# Antibody substitutions against a 3D domain-containing protein

The target is a 3D domain-containing protein from Gammaproteobacteria (its residues appear without a prefix): MALALAVLGTSPAHADSAATWETLEVTATSFTLAEEETKQGNIGLTAFGDQLEPGDKAIAVSRDLIRLGLTHGTKVRVEGLPGTYTVQDKMHRRWRNKIDILFAKRKRALKWGRKNIEIQYLVAGAN

The starting antibody Fv (heavy chain H: and light chain L:, each numbered sequentially): VH: QVQLQQSGAELARPGASVKLSCKASGYTFTNYNINWVKQRTGQGLEWIGEIDFLDGEIYYNEKFKGKATLTADKSSSTAYMQLSSLTSEDSAVYFCTRKNVIITKKEGESFYWGQGTLVTVSA VL: QAVVTQESALTTSPGETVTLTCRSSTGANMDKLDANWVQEKPDHLFTGLIGGTSRRIPGVPARFSGSLIGDKAALTITGAQTEDEAIYFCALDTPDGIVFGGGTKLTVL

Modelled complex:
Amino acid sequence: MALALAVLGTSPAHADSAATWETLEVTATSFTLAEEETKQGNIGLTAFGDQLEPGDKAIAVSRDLIRLGLTHGTKVRVEGLPGTYTVQDKMHRRWRNKIDILFAKRKRALKWGRKNIEIQYLVAGAN
Amino acid sequence: QVQLQQSGAELARPGASVKLSCKASGYTFTNYNINWVKQRTGQGLEWIGEIDFLDGEIYYNEKFKGKATLTADKSSSTAYMQLSSLTSEDSAVYFCTRKNVIITKKEGESFYWGQGTLVTVSA
Amino acid sequence: QAVVTQESALTTSPGETVTLTCRSSTGANMDKLDANWVQEKPDHLFTGLIGGTSRRIPGVPARFSGSLIGDKAALTITGAQTEDEAIYFCALDTPDGIVFGGGTKLTVL
Repeated sequence: MALALAVLGTSPAHADSAATWETLEVTATSFTLAEEETKQGNIGLTAFGDQLEPGDKAIAVSRDLIRLGLTHGTKVRVEGLPGTYTVQDKMHRRWRNKIDILFAKRKRALKWGRKNIEIQYLVAGAN
Repeated sequence: QVQLQQSGAELARPGASVKLSCKASGYTFTNYNINWVKQRTGQGLEWIGEIDFLDGEIYYNEKFKGKATLTADKSSSTAYMQLSSLTSEDSAVYFCTRKNVIITKKEGESFYWGQGTLVTVSA
Repeated sequence: QAVVTQESALTTSPGETVTLTCRSSTGANMDKLDANWVQEKPDHLFTGLIGGTSRRIPGVPARFSGSLIGDKAALTITGAQTEDEAIYFCALDTPDGIVFGGGTKLTVL
């Protein structure tokens, strides 16, 4: 007869784990909230229901990156840009390994263009 | 050595259906999408649709909705395309393709093509 | 629907540099699309050359390169060789699917 006894253990609570930054190489493009670059009729409204404003540090991500942990609200550091961005939108279903970066002004977005860059994204630790 | 091995030529009558196969080897089948392409006699390529194993969806060019049905058998690493209600406009060479974007150091760009399957529809 | 336009034919000589172009009828934002280049040789032999607009596929000769030039994607063959005589298709990856150009027949004399 096999004994299956759990020894009286410590607290059932798991130790909290620290969030970690993961690194990924992506293709990064740019956009603005100019009417020709957004959805018809709803300037700045994202697929996640966020309302974007010029000056927000926001990115859209391809769906494969969502599965890697770049989900709605994920914090992202972008090579070549100051500060921390937040994942607030998703890209079209066919894009892979891409992000789209919000810029306040069209001239700045055009200067960014299209780059292959490194990003860091913050992943919550496992519990 | 990635290979996409397609099934042999088909001769069919108008109104029939044919099912073409594309057997993949040399890689993990479900890590990459499979696309199907039509080449009519002469020149010209048309995208038919895509099996996207990442999200489990199948996407069609609107022109081919109701004409083409894409399926896959993961256990045999084989993609299929069924063409229904054949007409002479369906006579063409059909290709399966696999393309990937570099996600890791281990893999470069790729754009693999099968050898093509000739479909001939005649009365 | 977008139409992808390529030169119908180009002629070059061995050793010359030749550039093939690929443009969408909507015109805008080629930097947001992926352009891919594929070579077709007789008997429907298709070989991928370039993906992601500028990434040469491993095993493709270094004389092939991809780039953006203005509102066009470009395939450049630096030092064309006689075996480069073929039909070259541009394929644009768009949000709604792949759109092929009509192909450019390259003759090398």

Every effect reported here is computed from a predicted structure, so neither shapes nor outcomes are measured.

## H:Asp55Pro, L:Thr94Ile and L:Asp96Val

H:Asp55 brushes the target's Arg63 and Arg67, L:Thr94 hydrogen-bonds to Arg94 through its backbone, and L:Asp96 grazes Arg94. What happens if all three become nonpolar?

Prediction: The modelled interaction gets much weaker, and the starting antibody remains the working design. The mutant has no reliable placement on the target. Removing acids near arginines may hurt, as may proline's rigidity, but the effects cannot be separated.

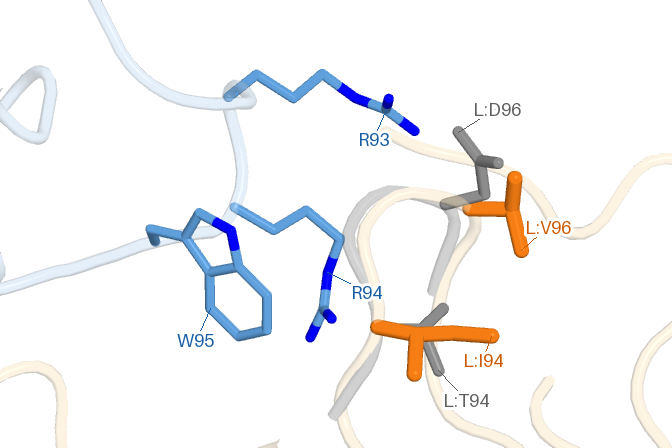
L:Thr94Ile and L:Asp96Val are overlaid on the earlier pose near Arg93, Arg94 and Trp95, with old side chains gray, new ones orange and target residues blue. Throughout, dashed lines are the polar contacts of just the one model drawn; the text counts only contacts that most of the models share.

## H:Gly108Glu

H:Gly108, in the third heavy-chain loop, has no lasting contact with the target. Can a glutamate here matter?

Prediction: A much stronger modelled interaction makes this the working design. H:Glu108 makes no lasting contact either, but elsewhere H:Leu54 now meets Arg63, H:Lys105 meets Leu24 and L:Asp31 meets Gly113. Replacing flexible glycine may settle the loop, though the contacts do not establish a cause.

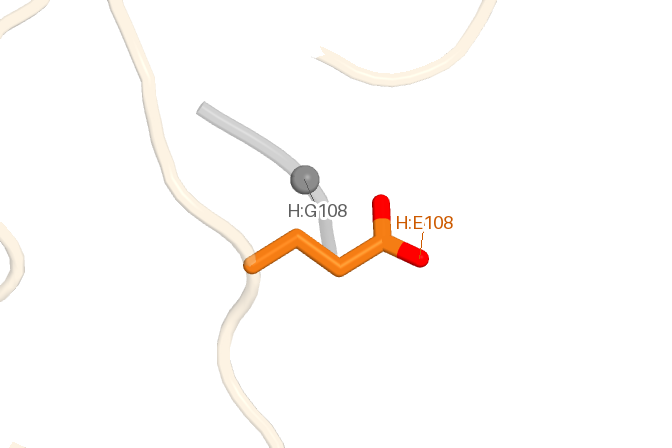
H:Gly108Glu is shown with no target residue near enough to draw.

## L:Leu33Phe

L:Leu33, in the first light-chain loop, hydrogen-bonds to Arg114 through its backbone. How does an aromatic ring fare here?

Prediction: The modelled interaction weakens, so leucine stays. L:Phe33 keeps the bond and rests against Trp95, and H:Ile102 gains contacts. However, L:Asp31 loses its packing against Gly113 and Arg114, and H:Leu54 leaves Arg96. The ring may shift how the antibody sits.

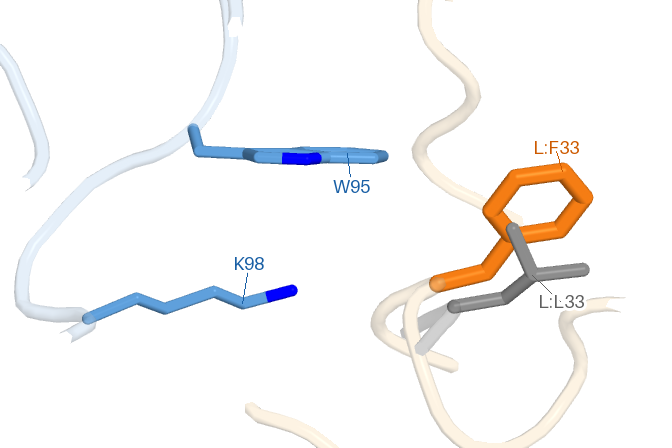
L:Leu33Phe is shown beside Trp95 and Lys98.

## H:Glu107Ile

H:Glu107, also in the third heavy-chain loop, has no persistent target partner. What does a branched hydrocarbon do in its place?

Prediction: The modelled interaction gets stronger, and this mutant becomes the working design. H:Ile107 lies against Glu25, Val26 and Asn97, while H:Ile103 reaches Leu68. Isoleucine probably suits this strand because it can cover Val26 without bringing a negative charge near Glu25.

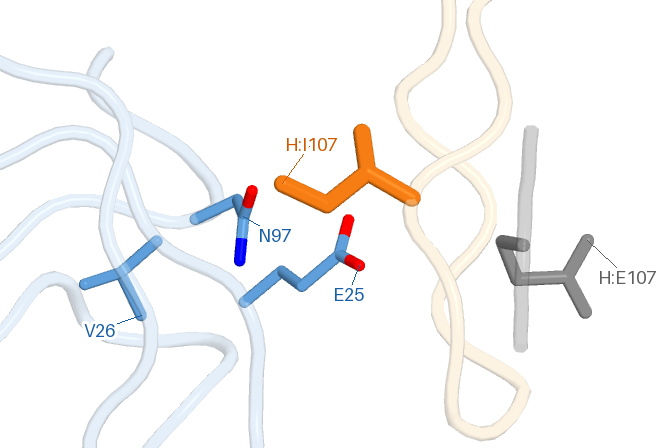
H:Glu107Ile is shown near Glu25, Val26 and Asn97, with the old binder overlaid on the new pose.

## H:Asp52Glu, H:Ile103Lys and L:Leu33Val

H:Asp52 forms a salt bridge with Arg96, H:Ile103 touches Leu68, and L:Leu33 contacts Trp95 and Arg114. What follows from a longer acid, an added charge and a shorter hydrocarbon?

Prediction: The modelled interaction is far weaker, and the substitutions are dropped. H:Glu52 bridges to both Arg63 and Arg96, and L:Val33 keeps leucine's contacts. But H:Lys103 only skims Leu68, and H:Leu54 loses contacts with Arg63, Arg67 and Arg96. Lost packing may outweigh the added charge pairing.

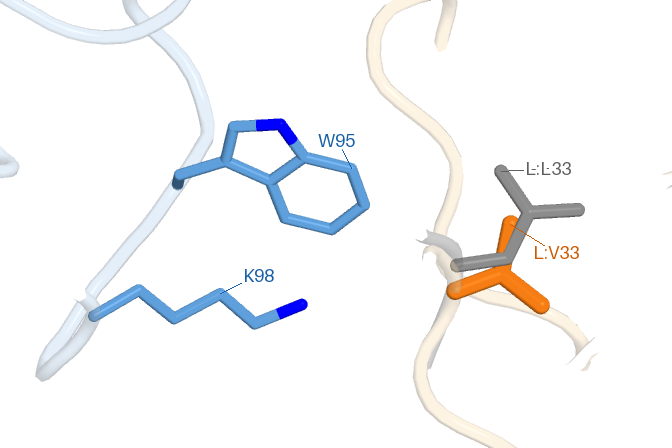
L:Leu33Val is shown beside Trp95 and Lys98.

## H:Ile107Asn, L:Asp31Arg and L:Asp34Asn

H:Ile107 covers Glu25, Val26 and Asn97. L:Asp31 contacts Gly113 and Arg114, while L:Asp34 forms salt bridges with Lys98 and Arg114. How does the interface respond to replacing all three?

Prediction: A large weakening of the modelled interaction leaves the working design unchanged. H:Asn107 retains only Glu25, L:Arg31 turns from Arg114 toward Ser30 and Glu35, and L:Asn34 offers just a hydrogen bond to Arg114. Lost packing and lost salt bridges could both contribute.

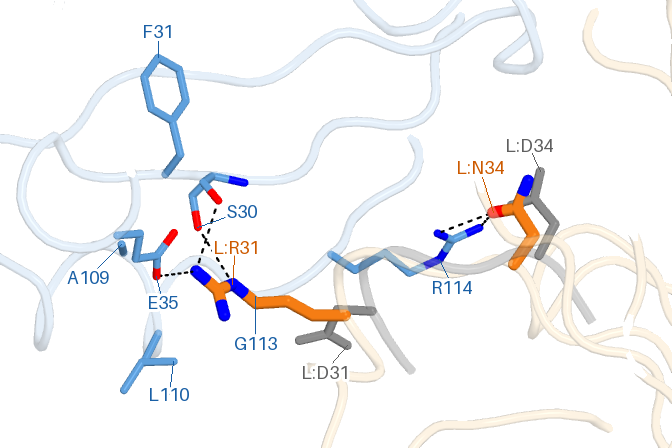
L:Asp31Arg and L:Asp34Asn are shown near Ser30, Glu35, Gly113 and Arg114.

## L:Asp31Tyr

L:Asp31 sits against Gly113 and Arg114, bonding to the latter through its backbone. What does a large aromatic side chain change?

Prediction: The modelled interaction stays about the same, and aspartate is retained. L:Tyr31 preserves those contacts and adds Leu110, while L:Lys32 trades partners including Asp100 for Glu35. The gains and losses may cancel.

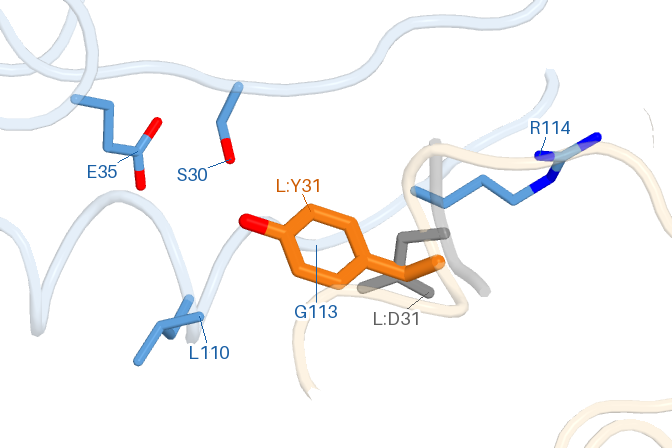
L:Asp31Tyr is shown near Leu110, Gly113 and Arg114.

## H:Glu50Ser

H:Glu50, in the second heavy-chain loop, forms a salt bridge with Arg94. Can a small hydroxyl group stand in?

Prediction: The modelled interaction gets weaker, so glutamate stays. H:Ser50 has no lasting target contact, probably because it lacks both the reach and the charge to hold Arg94.

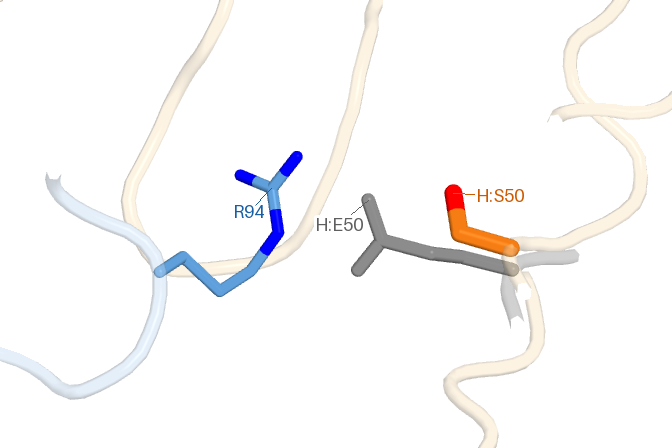
H:Glu50Ser is shown beside Arg94.

## L:Pro95Val

L:Pro95, in the third light-chain loop, nestles against His92 and Trp95 and makes a backbone hydrogen bond to His92. Does its ring matter?

Prediction: Little changes in the modelled interaction, and proline stays. L:Val95 loses the hydrogen bond but touches both residues, suggesting that a compact nonpolar side chain is enough.

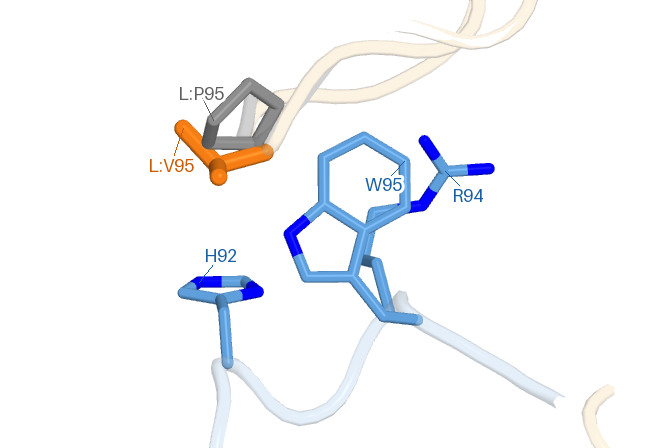
L:Pro95Val is shown with His92, Arg94 and Trp95.

## L:Asp31Gln

L:Asp31 carries a negative charge beside Gly113 and Arg114. What does a neutral amide do here?

Prediction: The modelled interaction is essentially unchanged, and the working design stands. L:Gln31 makes the same contacts, although L:Pro95 loses its bond to His92. The link to Arg114 uses the backbone, which may explain why the charge is dispensable.

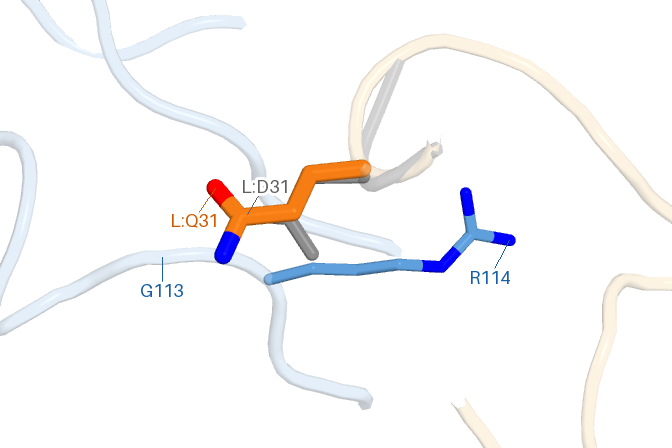
L:Asp31Gln is shown beside Gly113 and Arg114.

## H:Glu50Thr, L:Asp31Gln and L:Ser54Arg

H:Glu50 pairs with Arg94, L:Asp31 contacts Gly113 and Arg114, and L:Ser54 hydrogen-bonds to Asn116. What comes of removing both acids and adding a base?

Prediction: This mutant weakens the modelled interaction and is set aside. H:Thr50 loses Arg94, and L:Arg54 bonds to the backbone of Arg114 while bringing like charges together. Since L:Asp31Gln alone makes little difference, the other two are the likelier causes.

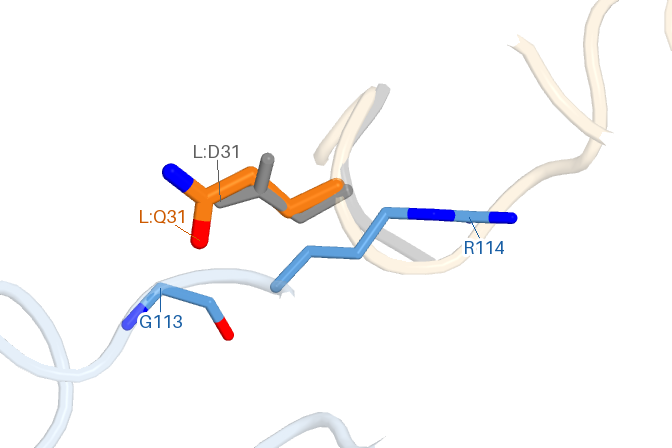
L:Asp31Gln is shown in this combination beside Gly113 and Arg114.

## L:Arg55Asn, L:Thr94Trp and L:Ile98Thr

L:Arg55 hydrogen-bonds to Thr27 and Asn97, L:Thr94 bonds to Arg94 through its backbone, and L:Ile98 grazes Arg94. How do these changes to the second and third light-chain loops play out?

Prediction: The modelled interaction strengthens, giving a new working design. L:Asn55 bonds to Asn116, which L:Ser54 releases. L:Trp94 keeps the backbone bond, L:Thr98 adds a hydrogen bond to Arg94, and L:Asp93 replaces L:Leu33 against Trp95. The extra bond and reduced positive charge may suit this basic surface, but no substitution can take sole credit.

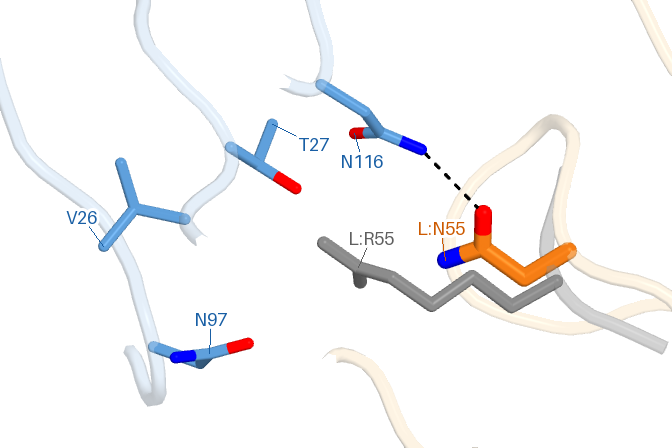
L:Arg55Asn is shown near Val26, Thr27, Asn97 and Asn116.

## H:Asp55Met, L:Asp31Thr and L:Asp96Ser

H:Asp55 now forms a salt bridge with Arg63, L:Asp31 still contacts Gly113 and Arg114, and L:Asp96 has no regular partner. What if all three lose their charge?

Prediction: The modelled interaction holds roughly level, and the substitutions are not kept. H:Met55 lies against Arg63 and Arg93, L:Thr31 preserves aspartate's contacts, and L:Ser96 brushes Arg94. Methionine's packing may offset the lost salt bridge.

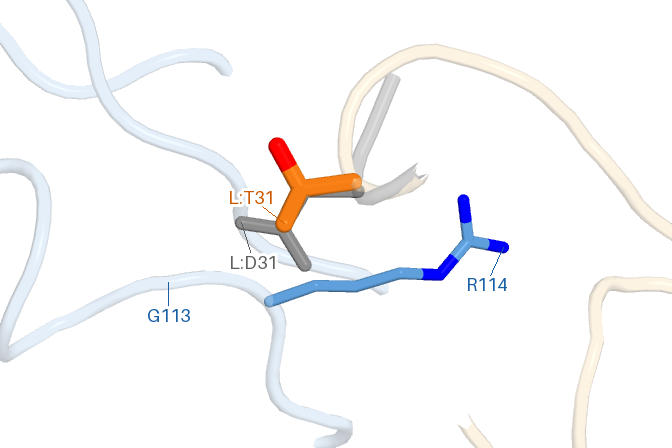
L:Asp31Thr is shown in this combination beside Gly113 and Arg114.

## L:Asp31Thr

L:Asp31 touches Gly113 and holds Arg114 through its backbone. What does threonine do on its own?

Prediction: There is no clear change in the modelled interaction, so aspartate stays. L:Thr31 repeats the same contacts, again suggesting that the backbone does the work. Elsewhere, H:Thr104 meets Asn97, and H:Lys99 nears the similarly charged Arg94.

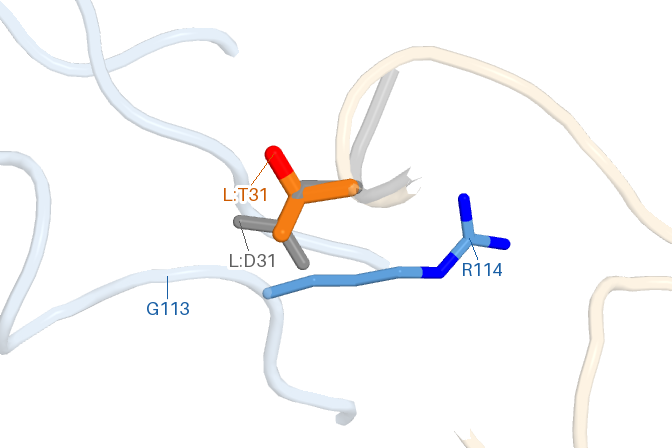
L:Asp31Thr is shown beside Gly113 and Arg114.

## What the predictions favor

The best design carries H:Gly108Glu, H:Glu107Ile, L:Arg55Asn, L:Thr94Trp and L:Ile98Thr. Its interface is confidently placed, and its modelled interaction is much stronger than at the start.

Its sequence is: VH: QVQLQQSGAELARPGASVKLSCKASGYTFTNYNINWVKQRTGQGLEWIGEIDFLDGEIYYNEKFKGKATLTADKSSSTAYMQLSSLTSEDSAVYFCTRKNVIITKKIEESFYWGQGTLVTVSA VL: QAVVTQESALTTSPGETVTLTCRSSTGANMDKLDANWVQEKPDHLFTGLIGGTSNRIPGVPARFSGSLIGDKAALTITGAQTEDEAIYFCALDWPDGTVFGGGTKLTVL

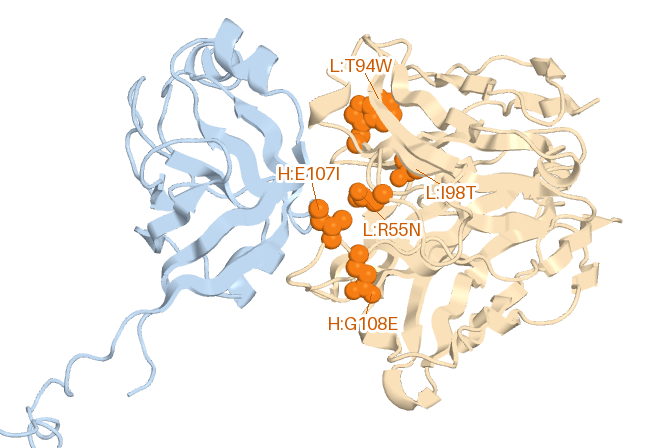
The whole complex shows the target in pale blue, the binder in pale orange and the substituted side chains as orange spheres.

The predictions favor acids facing the target's basic residues: H:Glu50 at Arg94, H:Asp52 at Arg96, and L:Asp34 at Lys98 and Arg114. Only the first is tested alone. L:Lys32 supplies the opposite charge to Asp100, while L:Asn55 and L:Thr98 offer neutral hydrogen bonds to Asn116 and Arg94.

Nonpolar side chains suit H:107 over Glu25 and Val26, H:103 against Leu68, H:54 along Arg63 to Arg67, and L:95 beside His92 and Trp95. Glutamate is strongly favored over glycine at H:108, despite making no lasting contact. L:31 relies on its backbone and accepts tyrosine, glutamine or threonine.

The predictions argue against small neutral residues at H:50 and phenylalanine at L:33. Less certainly, since the evidence comes from combined substitutions, they discourage proline at H:55, polar replacements at H:103 and H:107, and added positive charge near Arg114.